The target is a DUF2087 domain-containing protein from Vagococcus hydrophili.

Target sequence: MDEIKKKYFKDNRLTVIPKKEKNKLEVFSYCASFFEEDKEYSEVEINEVIMAFYDDYSIIRRYLVDYHFLERDKYGKVYKKTAKSS

Starting minibinder sequence: SLEARVDLALSHLLYLLRKLKQLKKVANRKQRRVAKAAIKAAKVAIKLAKKAKEEAKKGAPGVEEKLRGLRRRAEKIHHARMRVKREVQRDQQ

Computed backbone of the complex, before any changes:
């Protein structure tokens, strides 16, 4: 649990994006913990959360959507944290 | 948790303060004035974030609204930093 934080974060900031998919999933799952359940975010609001731990927020935002930790509409106007149950 | 989200905002502001102080050292007069204003804003926001963190520990009402304000403050400071950073980098080319 804290192993991911110790390995990939320093001072609550992500230092490197892992290359291996298993490690990416663990890191992005941890990143997802900073988003609220059942809340609609604008893209700006998503960026505000991510910039707190990574300067290049666009790449992290894309990963979080691609790995299904966030969902967005077709035009990228509304984002939500992905519900865990199907 | 709310406390964890406030703590992340505090950490971001501390990071921004550190980076702005570094940029100030290599900035020209106009850039340094922008960096100093952003530093002042970061210091105010850090004080507010520390108070909000203590309020979150106590379960006080209104912390979510305060967090929203802290994120807006951090966003403005972040973009001020990035503007100065880009200008300093261009001057070095």

The structures and binding outcomes here are all computed predictions, with no measured affinities behind them.

## Candidate 1: position 81

What does R81Y do in the binder's third helix?

Result: Predicted binding is about the same, and the starting design remains the running best. Arg81 forms a salt bridge with the target's Asp55, whereas tyrosine hydrogen-bonds and packs against it. The binder's Met82 and Lys85 also reach Asp55, perhaps making up for the lost charge pair.

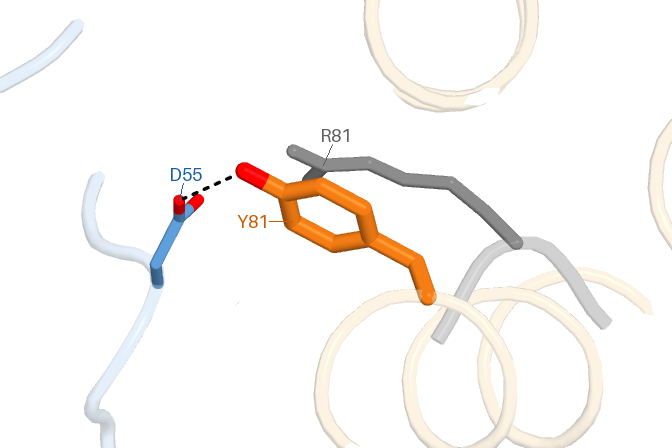
R81Y near the target's Asp55, with the old side chain gray, the new one orange and target residues blue. These views use one predicted model apiece and draw its polar contacts as dashes; the text goes by what most predictions agree on, which may be fewer bonds.

## Candidate 2: position 71

How does R71M, also in the third helix, fare?

Result: It comes out behind in the prediction. Arg71 sits near the target's Lys39, so removing its positive charge might seem helpful. Yet the methionine variant has no reliable bound pose, and the contacts leave the loss unexplained.

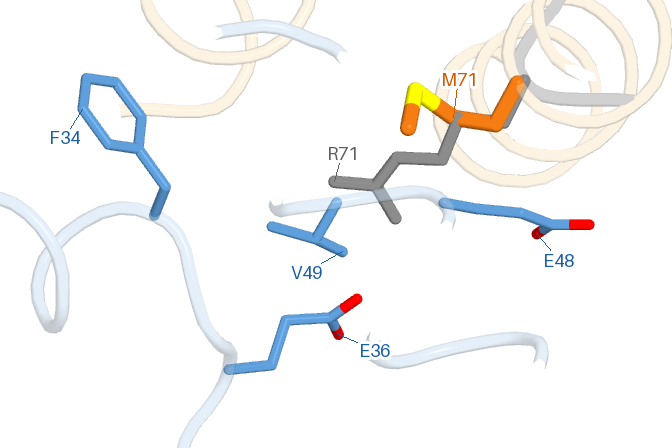
R71M laid onto the earlier design's pose, with the target's Phe34, Glu36, Glu48 and Val49.

## Candidate 3: position 8

Does L8I, in the first helix, make a difference?

Result: The candidate is predicted to bind worse. Leu8 rests against a hydrophobic patch formed by the target's Phe34, Ala52 and Phe53, and with isoleucine the binder cannot be placed confidently. Isoleucine is equally greasy but branches nearer the backbone, which may spoil the fit.

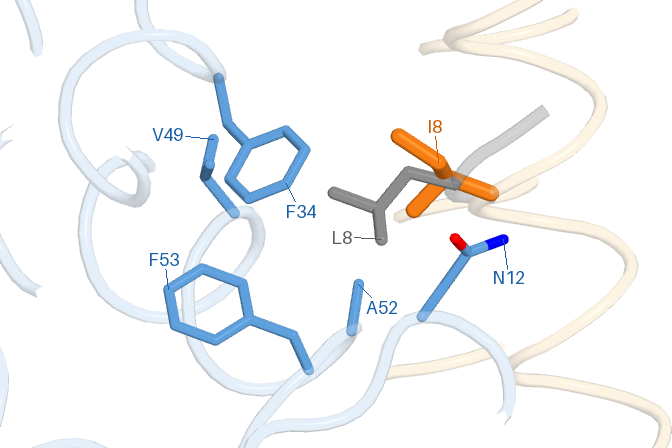
L8I with the target's Asn12, Phe34, Val49, Ala52 and Phe53.

## Candidate 4: position 11

What follows from S11N in the first helix?

Result: The prediction puts it behind the running best. Ser11 hydrogen-bonds to the target's loop residue Asn12 and nestles against it. Asparagine can also hydrogen-bond, but its extra bulk may not suit the spot; the variant's pose is too uncertain to tell.

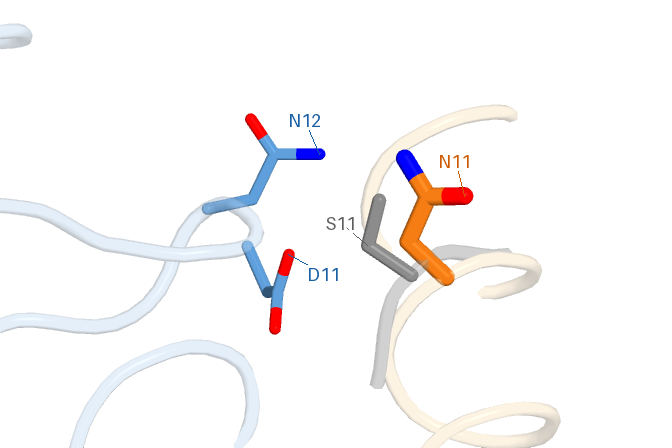
S11N beside the target's Asp11 and Asn12.

## Candidate 5: position 81

What happens with R81H?

Result: The prediction hardly moves. The shorter, mostly neutral histidine gives up the salt bridge to the target's Asp55 and finds no lasting contact in its place. Together with the tyrosine variant, this suggests that the bridge is dispensable.

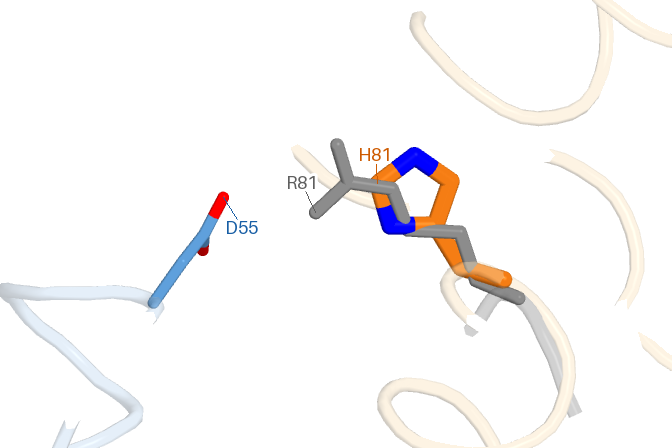
R81H near the target's Asp55.

## Candidate 6: position 75

How does E75M, in the third helix, compare?

Result: It comes out level in the prediction. Glu75 lies against the target's Met51 and the like-charged Glu48. Methionine keeps both contacts, adds the target's Asn47 and removes the charge conflict, but that relief is apparently not enough to matter.

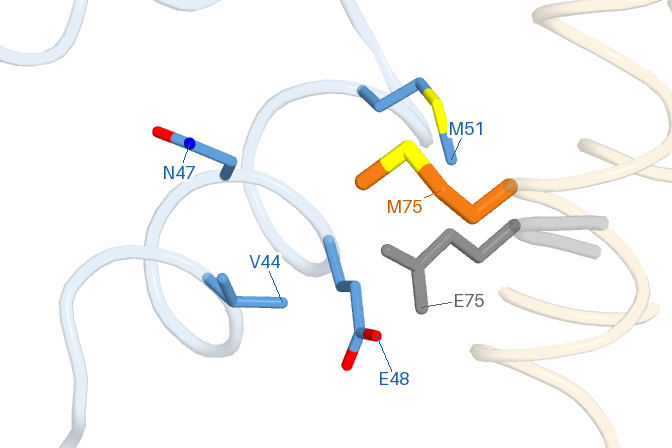
E75M with the target's Val44, Asn47, Glu48 and Met51.

## Candidate 7: position 8

What is the effect of L8Q?

Result: This candidate is predicted to bind worse. A polar amide replaces the leucine that covers the target's Phe34, Ala52 and Phe53, and no dependable pose emerges. The starting design may rely on that hydrophobic contact to hold its position.

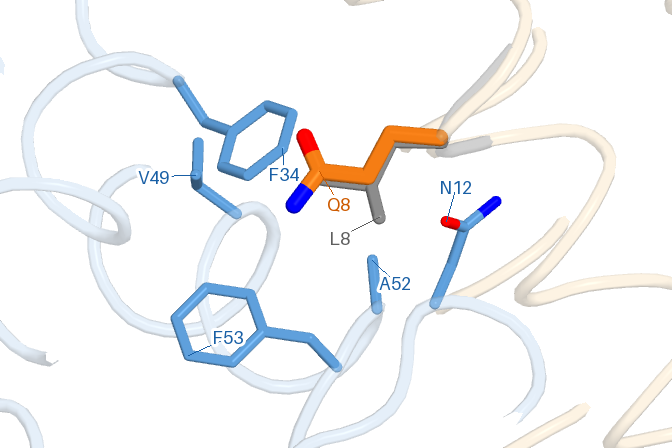
L8Q laid onto the earlier design's pose, with the target's Asn12, Phe34, Val49, Ala52 and Phe53.

## Candidate 8: position 75

Where does E75R leave the design?

Result: It comes out far ahead in the prediction and becomes the running best, so Arg75 is carried forward. Repulsion from the target's Glu48 turns into a salt bridge, while the long side chain packs against the target's Val44, Glu48 and Met51. The binder's Met82 also settles against the target's Asp55. Since neutral methionine made little difference, the opposite charge probably supplies much of the gain.

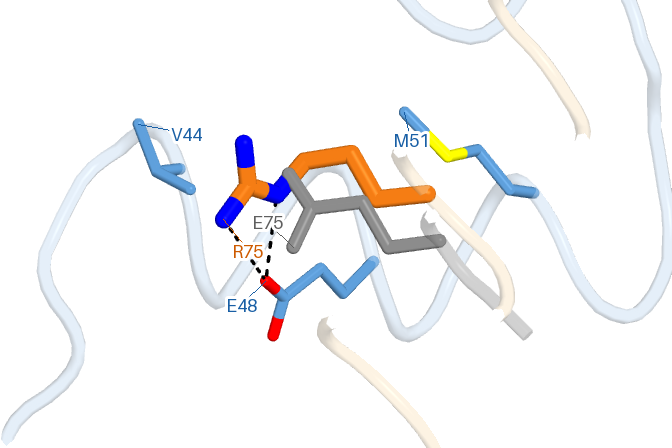
E75R with the target's Val44, Glu48 and Met51.

## Candidate 9: position 75

What does R75L do to this running best?

Result: Predicted binding is far worse. Leucine still touches the target's Glu48 and Met51, but loses the salt bridge and the reach to Val44. Elsewhere, the binder's Tyr15 and Met82 stop packing on the target's Asp55, and its His79 leaves the target's Tyr57. A new bridge from the binder's Arg68 to the target's Glu45 does not compensate, suggesting that Arg75 steadies the wider interface.

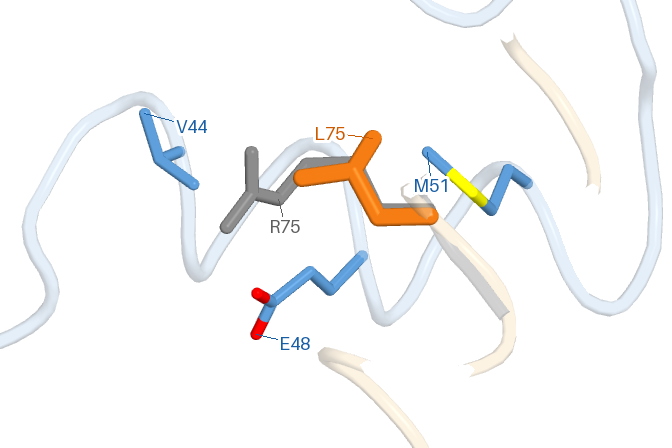
R75L with the target's Val44, Glu48 and Met51.

## Candidate 10: position 8

How is L8Y received?

Result: It falls behind in the prediction. In the running best, Leu8 packs on the target's Ala52. Tyrosine keeps that contact, adds the target's Phe34 and Asn12, and hydrogen-bonds to the Asn12 backbone. These additions do not explain the loss, though the large ring may fit awkwardly.

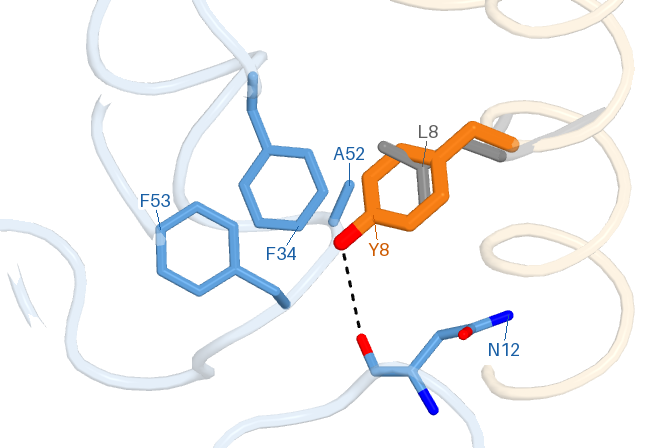
L8Y with the target's Asn12, Phe34, Ala52 and Phe53.

## Candidate 11: position 79

Does H79N, in the third helix, change anything?

Result: The candidate is predicted to bind about as well as the running best. His79 leans on the target's Tyr57, while the smaller asparagine makes no persistent contact. That ring packing seems to contribute little.

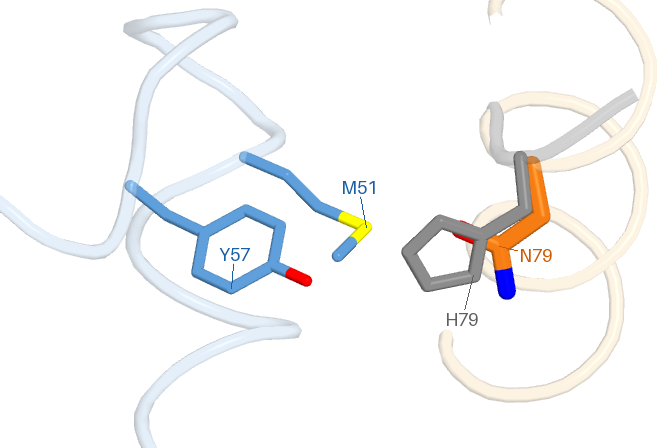
H79N near the target's Met51 and Tyr57.

## Candidate 12: position 71

What comes of R71N?

Result: The prediction places it far behind. Arg71 now packs on the target's Glu48 as well as lying near Lys39. Asparagine keeps the packing and removes the like-charge pairing, so the contacts offer no clear explanation. Methionine and asparagine both discard a positive charge, which may be useful beside the acidic Glu48.

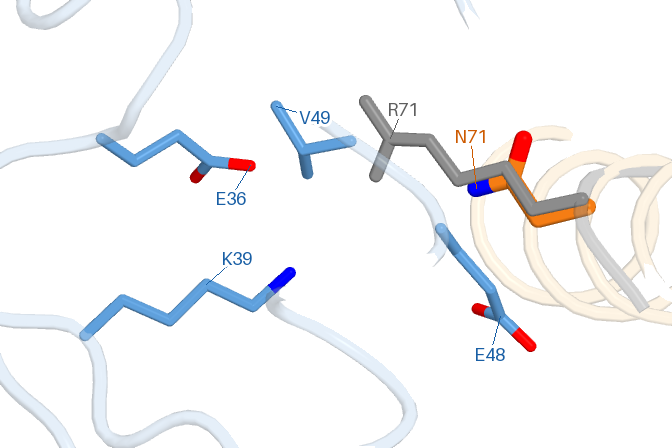
R71N with the target's Glu36, Lys39, Glu48 and Val49.

## Candidate 13: position 72

What about the charge reversal R72E in the third helix?

Result: Predicted binding is essentially unchanged. Arginine and glutamate each only graze the target's Glu48. This position is probably too peripheral for its charge to count for much.

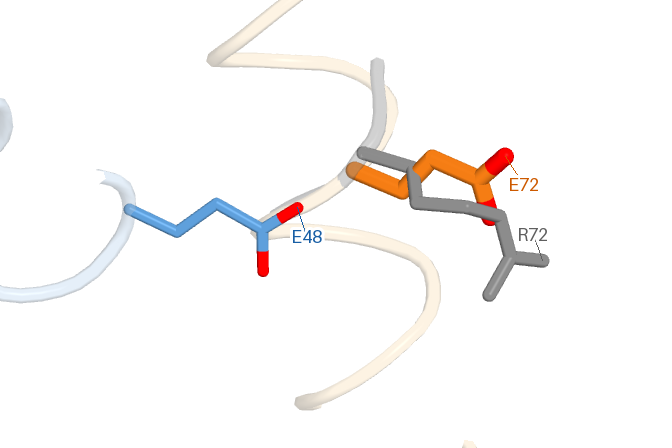
R72E near the target's Glu48.

## Candidate 14: position 12

How does H12R, in the first helix, perform?

Result: It is predicted to bind far worse. His12 hydrogen-bonds to the backbone of the target's Met51 and packs against Met51 and Ala52. With arginine, no trustworthy pose is found. A backbone hydrogen bond demands precise placement, which the compact ring may provide and a long, flexible side chain may not.

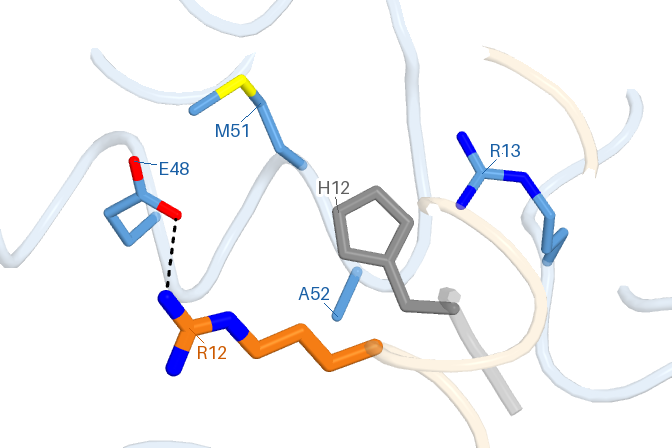
H12R with the target's Arg13, Glu48, Met51 and Ala52.

## Candidate 15: position 9

What does A9T bring to the first helix?

Result: It ties with the running best in the prediction. Neither alanine nor threonine holds a contact with the target, so the added bulk and hydroxyl appear to have nothing to act on.

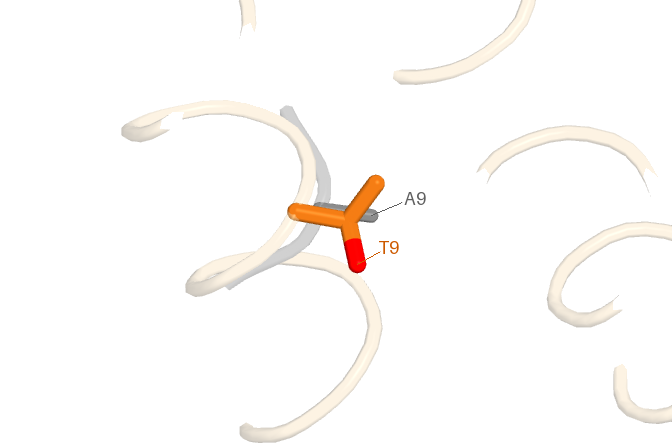
A9T, with no target residue close enough to be drawn.

## Candidate 16: position 79

How does H79Y turn out?

Result: The prediction shows no real change. Tyrosine only brushes the target's Tyr57, where histidine packs against it, and the binder's Met82 loses contact with the target's Asp55. As with asparagine, loosening this part of the interface seems to cost little.

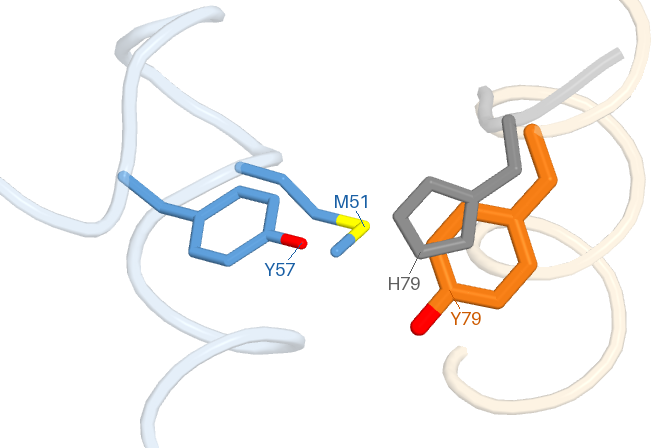
H79Y near the target's Met51 and Tyr57.

## Candidate 17: position 8

What does L8Q do with Arg75 in place?

Result: This time it comes out about even in the prediction, and Leu8 stays. Glutamine packs on the target's Phe34 as well as on Ala52, leucine's partner, while the binder's Tyr15 stops packing on the target's Asp55. The same substitution hurt the starting design, so Arg75 may anchor the binder well enough to tolerate it.

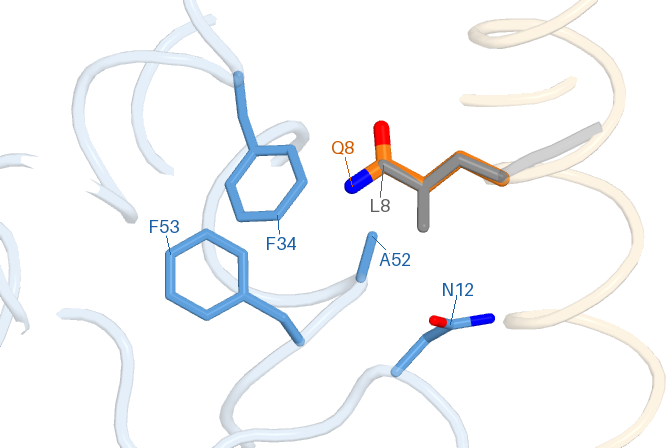
L8Q with the target's Asn12, Phe34, Ala52 and Phe53.

## Candidate 18: position 5

What happens with R5L in the first helix?

Result: The candidate comes out ahead in the prediction and becomes the running best. Leucine gives up arginine's salt bridge to the target's Glu36, but still packs against that residue and adds Phe34. The binder's Glu64 gains a salt bridge with the target's Lys39, while its Tyr15 loses packing on the target's Asp55. Covering an aromatic ring, perhaps helped by the new bridge, plausibly outweighs the lost charge pair.

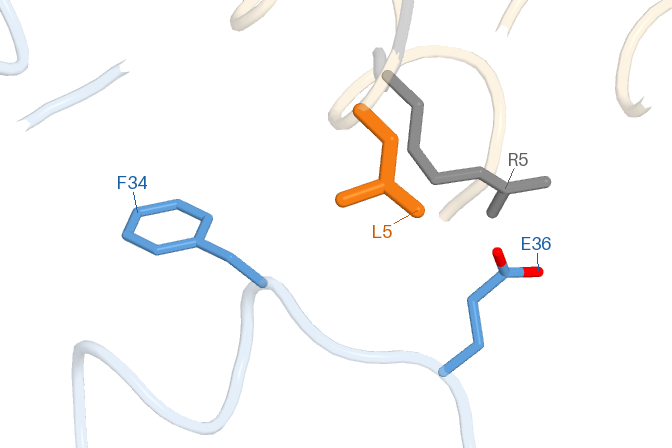
R5L with the target's Phe34 and Glu36.

## What the target wants

The best design overall carries E75R and R5L. It is predicted to bind far better than the start, with a confidently modelled interface.

Final sequence: SLEALVDLALSHLLYLLRKLKQLKKVANRKQRRVAKAAIKAAKVAIKLAKKAKEEAKKGAPGVEEKLRGLRRRARKIHHARMRVKREVQRDQQ

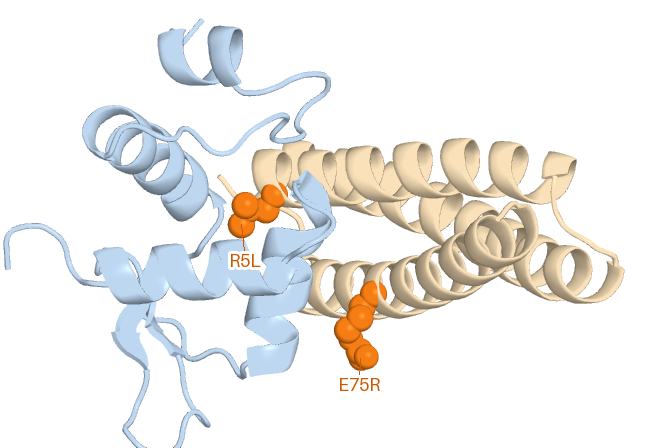
The final complex, with the target pale blue, the binder pale orange and the side chains that differ from the start as orange spheres.

On the binder's third helix, the predictions favor a long, positive side chain at position 75, pairing with the target's Glu48 and lying across Val44 and Met51. They also favor keeping Arg71, which packs on the target's Glu48 and Val49 in the final design, despite the like charge of the target's Lys39 nearby.

On the first helix, they favor leucines at positions 5 and 8 over the target's Phe34 and Ala52, histidine at 12 for the backbone of the target's Met51, and, on evidence from the starting design alone, a small serine at 11. The binder's Tyr15 and His78 contact the target's Asp55 but are untested. Positions 9, 72, 79 and 81 tolerate the substitutions tried.

The predictions argue against acidic or neutral replacements for Arg75, neutral ones for Arg71, arginine at 12, and isoleucine or tyrosine at 8, where glutamine is tolerated only alongside Arg75. They also caution against valuing every salt bridge alike: the one to the target's Glu48 appears central, while those to Asp55 and Glu36 can be given up.